A tryptophan sits just ahead of the active-site cysteine pair of ResA, a bacterial thiol-disulfide oxidoreductase, and its broad indole ring marks one edge of the site studied here. The ligand was a 78-residue minibinder. Every structure and binding outcome below came from computation rather than experiment.

Target sequence: MNKLPRTNLRDLQRRLARQKGKVVVLNFWATWCQPCVEEFPALVKLYNNYRKKGVIVIAVSVDDPETADEQVQPFIKRQRATFPVLVLDEDADQFIRHFDKEWGGEIPRTYLYSKSGKRLKAWSGSRRYQEFEQEVKEALKQK

Starting binder: MMLLSGFVAQDGKLYIKLRDVENPDIVKYKLIEELSIEELKEYADDRMEYLRTKAPDKQGYAVARALYRYIERREAAQ

In the starting model, the binder's first strand ran past target C33, P35 and E106, with F7 and A9 hydrogen bonded backbone to backbone with target I107. Binder K17, on the second strand, met target W32. The binder's second helix faced the acidic target stretch from D89 to D93. This design served as the initial lead.

Here Q59R sharply lowered predicted binding. The helix glutamine had hydrogen bonded to the backbone of target E90 and A92. Arginine is longer and charged, but the mutant could not be placed reliably on the target, so its contacts offered no explanation.

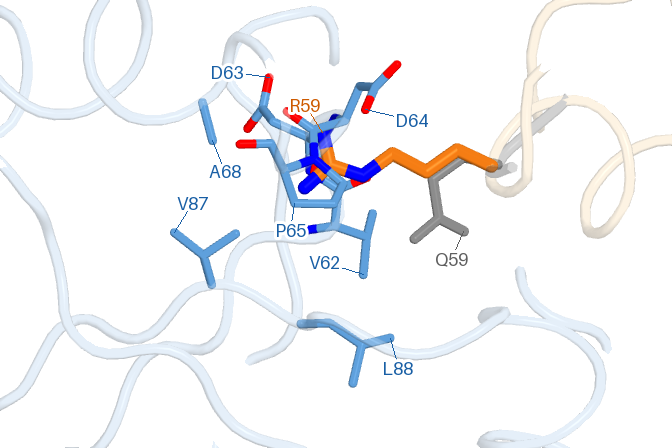
Q59R laid onto the earlier design's pose near target V62, D63, D64 and L88, with the old side chain gray, the new one orange and target residues blue. Here and below, any dashes link polar atoms that lie close in one sampled model; only those that persist from model to model count as bonds in the text.

For A9E/Q10Y/L14E, the prediction was a large loss of affinity. Binder A9 and L14 had both rested against target E106, and Q10 had hydrogen bonded to target S126. No dependable pose emerged. Two new carboxylates beside a glutamate plausibly caused repulsion, although the mutations were not tested separately.

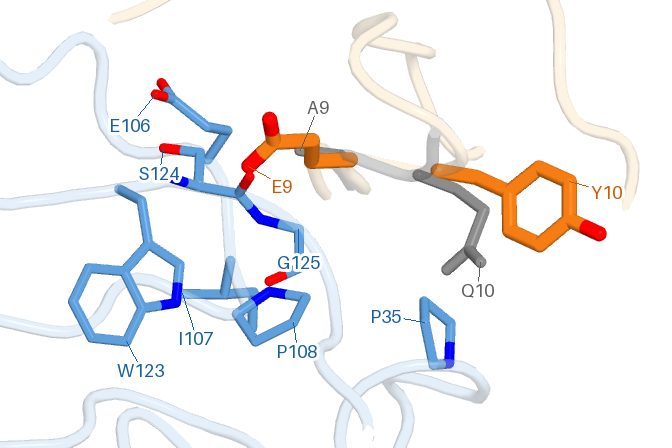
A9E and Q10Y laid onto the earlier design's pose near target P35, E106 and S124.

Following R69F, the modelled complex was far less stable. The helix arginine had formed a salt bridge with target D93 while lying against the like-charged target R97. The mutant's placement was uncertain, but the result suggested that the bridge was worth more than relief from that repulsion.

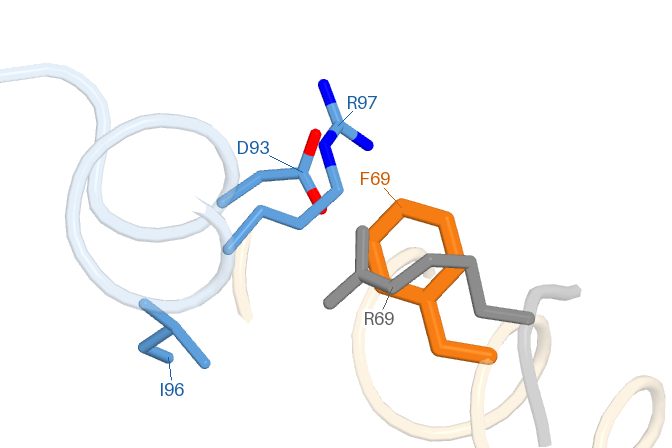
R69F beside target D93, I96 and R97.

Once A66P was introduced, the design became a much weaker predicted binder, with no trustworthy pose. Alanine had only grazed target D93 and G104. Proline lacks the amide hydrogen that a helix needs, so distortion of the second helix was a likely cause.

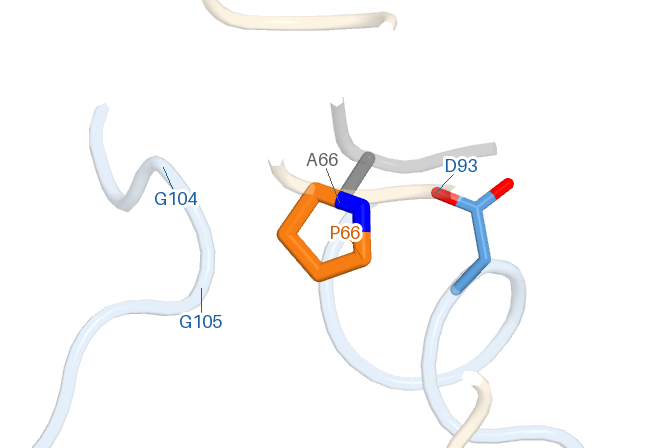
A66P beside target D93, G104 and G105.

The S5D/K17L/A66E mutant fell far short of the current lead in predicted binding. Binder S5 had brushed target W32, and K17 had touched that residue and hydrogen bonded to its backbone. Leucine cannot make that bond, and E66 may have brought negative charge near target D93. With no reliable pose, the causes could not be separated.

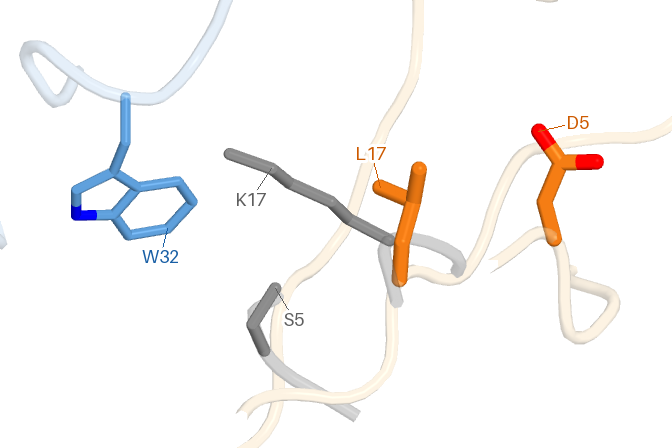
K17L and S5D around target W32.

Here S5I raised predicted binding. Where serine on the first strand had hardly reached target W32, isoleucine settled against it, as suits a nonpolar side chain beside an indole. Binder K58 also gained a backbone hydrogen bond with target D64, and A62 a contact with target D91. This mutant became the lead.

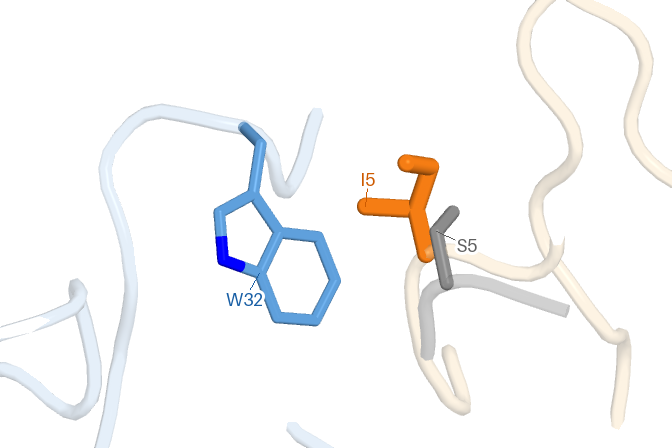
S5I beside target W32.

For K17F/V27P/Q59R, the computed outcome was a gain of affinity. Binder F17 traded lysine's hydrogen bond for nonpolar contact with target W32, whose backbone now bonded to binder Y29. Loop position 27 made no lasting target contact with either residue. R59 kept glutamine's bonds to the backbone of target L88 and E90, gave up the one to A92, and reached the backbone of V62 and D63. Binder K58 lost its bond to target D64 and its salt bridge with D89.

All three mutations were carried forward. Q59R had fared badly alone in the starting design, so its effect appeared to depend on context.

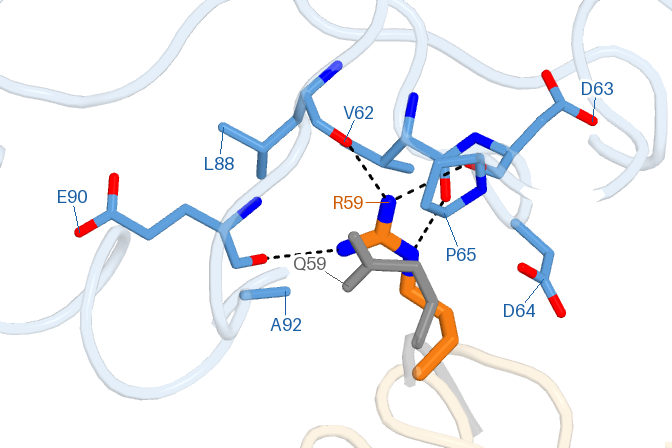
Q59R among target V62, D63, L88, E90 and A92.

Following F7L/F17E, the complex was predicted to be more stable. Binder L7 preserved phenylalanine's contact with target E106 and its backbone bond to I107. E17 still lay against target W32, presumably through its methylene groups. Binder R19 replaced Y29 in bonding to the W32 backbone, and Y29 rested against target Q34. Neither mutation could be credited alone, and both entered the lead.

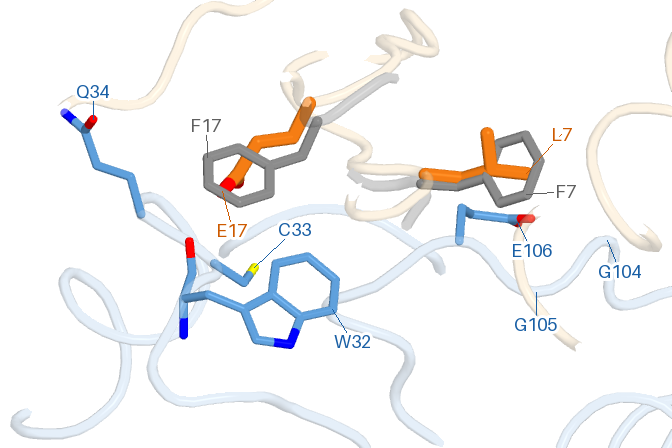
F7L and F17E with target W32, Q34 and E106.

Once L7K/A9T was introduced, the design became a far weaker binder by prediction, and its position on the target was unresolved. Both original residues had touched target E106 and paired with the I107 backbone. Lysine might have been expected to suit a glutamate, but the added charge or threonine's branching may have upset the close strand pairing.

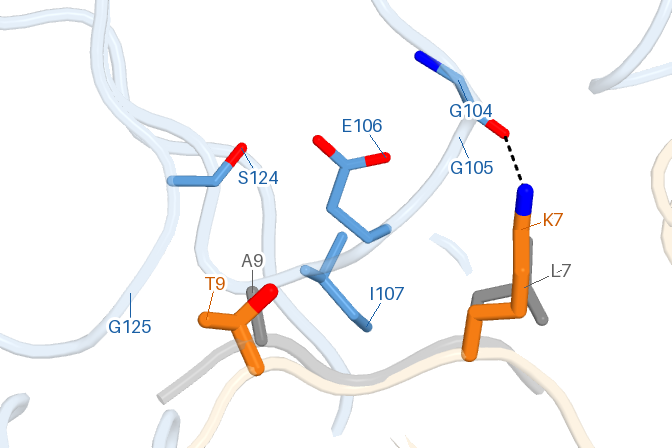
A9T and L7K near target E106, I107 and S124.

The V8R/Y29F/D57S mutant badly underperformed the current lead in modelled binding, and gave no credible pose. Arginine put a long, charged group where binder V8 had nestled against target C33 and P35. Phenylalanine lacked the hydroxyl with which Y29, on the third strand, had probably bonded to the target Q34 backbone. Any benefit from removing the charge of binder D57 near target D64 was hidden.

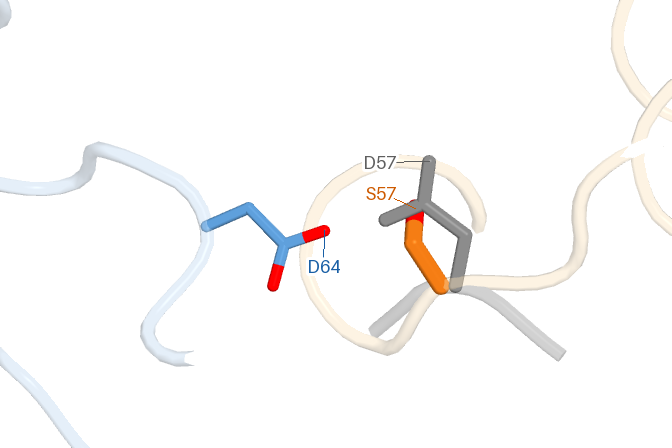
D57S laid onto the earlier design's pose beside target D64.

Here R59Q kept predicted binding about steady. Glutamine lost arginine's bond to the target V62 backbone but bonded to that of L88, E90 and A92, and binder K58 regained its bond to target D64. In this setting, either hydrogen bond donor seemed adequate, so the earlier three-mutation gain may have owed little to arginine. The lead retained R59.

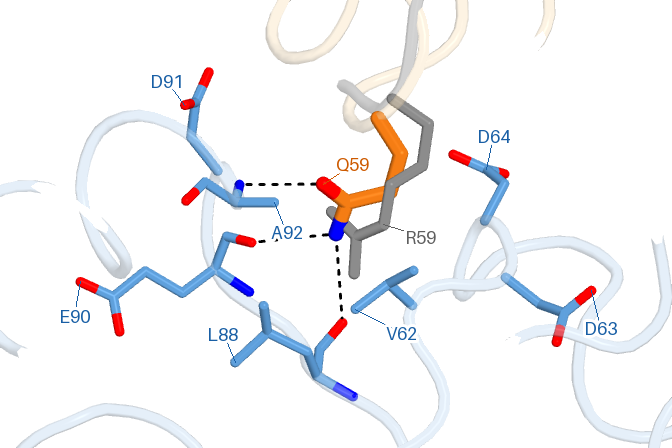
R59Q among target V62, D64, L88, E90 and A92.

For I5V, the prediction was essentially no change in affinity. Valine, one carbon shorter, still leaned on target W32. Either branched nonpolar side chain apparently covered enough of the ring, and the lead kept I5.

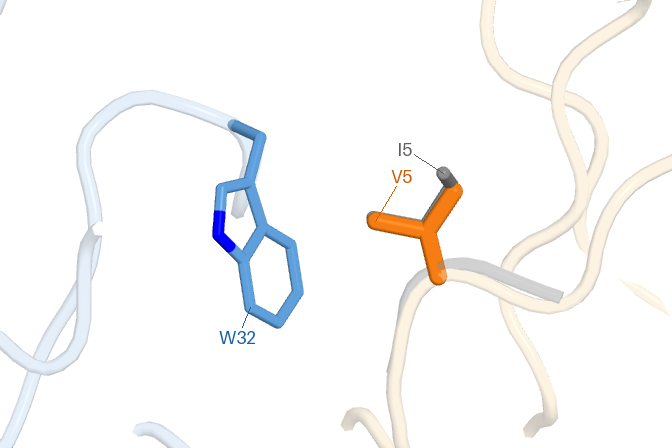
I5V beside target W32.

Following R65K/A66L, the modelled complex was about equally stable. Binder R65 had by then been merely touching target D93, and lysine added a salt bridge with target D91. L66 reached target D93, I96 and G105, while binder A62 lost contact with D93. The helix thus had room for leucine, but the new contacts brought no net gain, and neither mutation was kept.

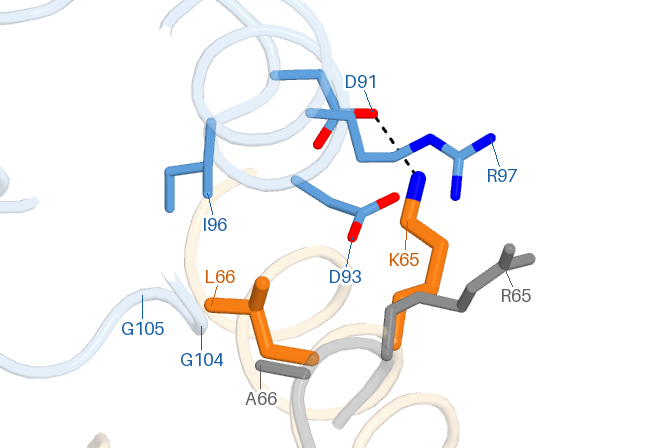
A66L and R65K near target D91, D93, I96 and G105.

Once A9E/Q10Y/R19K was introduced, the design became a weaker predicted binder. Binder E9 kept the backbone bond to target I107 but placed its charge near E106. Y10 exchanged the hydrogen bond to target S126 for contact with P35. K19 failed to hold arginine's bond to the target W32 backbone, and binder Y29 no longer rested against Q34. Repulsion and lost hydrogen bonds could each have contributed.

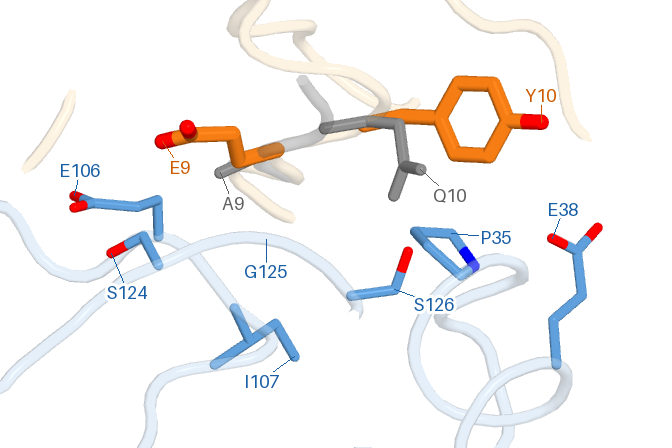
A9E and Q10Y near target P35, E106, S124 and S126.

The E17W mutant trailed the current lead by a wide margin in predicted binding. The new tryptophan touched target W32 and Q34 and bonded to the W32 backbone. However, binder R19 lost its own bond there, and Y29 its packing against Q34. The bulky ring seemed to displace neighbours that contributed more than it did.

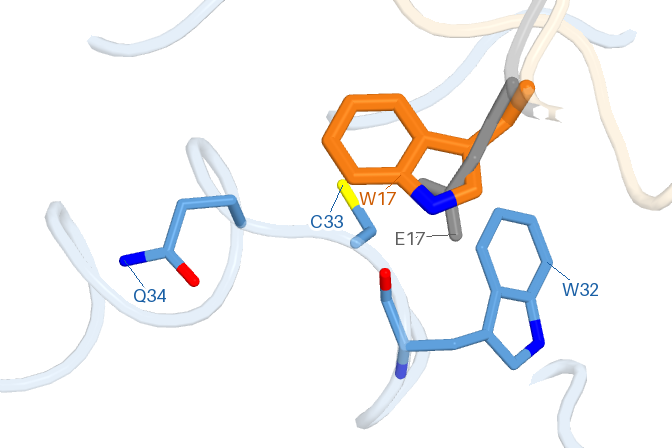
E17W beside target W32, C33 and Q34.

Here V8Y/Y29N greatly lowered computed binding. Binder Y8 touched target P35 but no longer C33, and the shorter N29 lost hold of target Q34. Binder I5 and E17 left target W32, and L7 lost its backbone bond to I107. Binder R59 now met W32, while R69 and R73 bonded to the backbone of target G104 and K101, respectively. The whole binder had apparently shifted, perhaps because tyrosine overfilled valine's place.

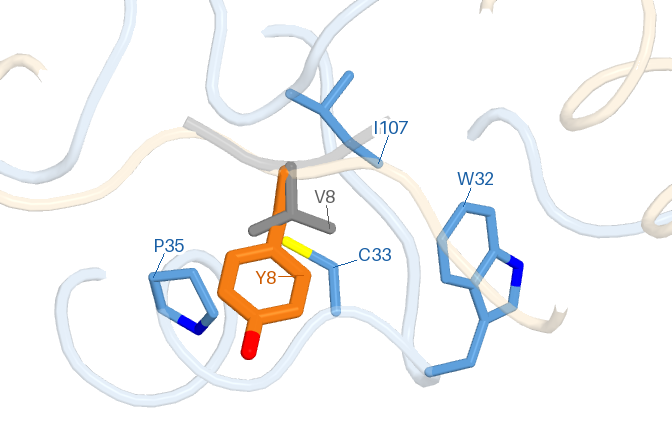
V8Y among target W32, C33, P35 and I107.

The best design overall was therefore the lead established by F7L/F17E, which differed from the start by S5I/F7L/K17E/V27P/Q59R. Its predicted binding was far better than the starting design's, and its interface was modelled with confidence.

Final binder: MMLLIGLVAQDGKLYIELRDVENPDIPKYKLIEELSIEELKEYADDRMEYLRTKAPDKRGYAVARALYRYIERREAAQ

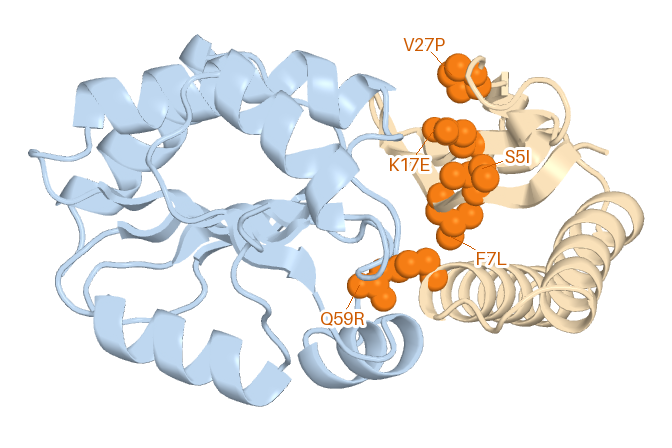
The whole final complex, with the target pale blue, the binder pale orange and the side chains that differ from the start as orange spheres.

Around target W32, the predictions favored isoleucine or valine at binder position 5, with R19 and Y29 bonding to the backbone of target W32 and Q34. Position 17 accepted phenylalanine or glutamate in improved designs, but not tryptophan. Along the strand paired with target I107, they favored leucine at 7, compact V8 against target C33 and P35, small A9, and Q10 bonded to target S126. On the helix, they favored R69 opposite target D93 and a hydrogen bond donor at 59, where glutamine matched arginine in the improved design but arginine failed in the starting one.

The clearest choices to avoid were tryptophan at 17, proline at 66 and phenylalanine at 69. Acidic residues near target E106, bulky residues at 8 and loss of Y29 also accompanied poorer predicted binding, though only in combination with other mutations.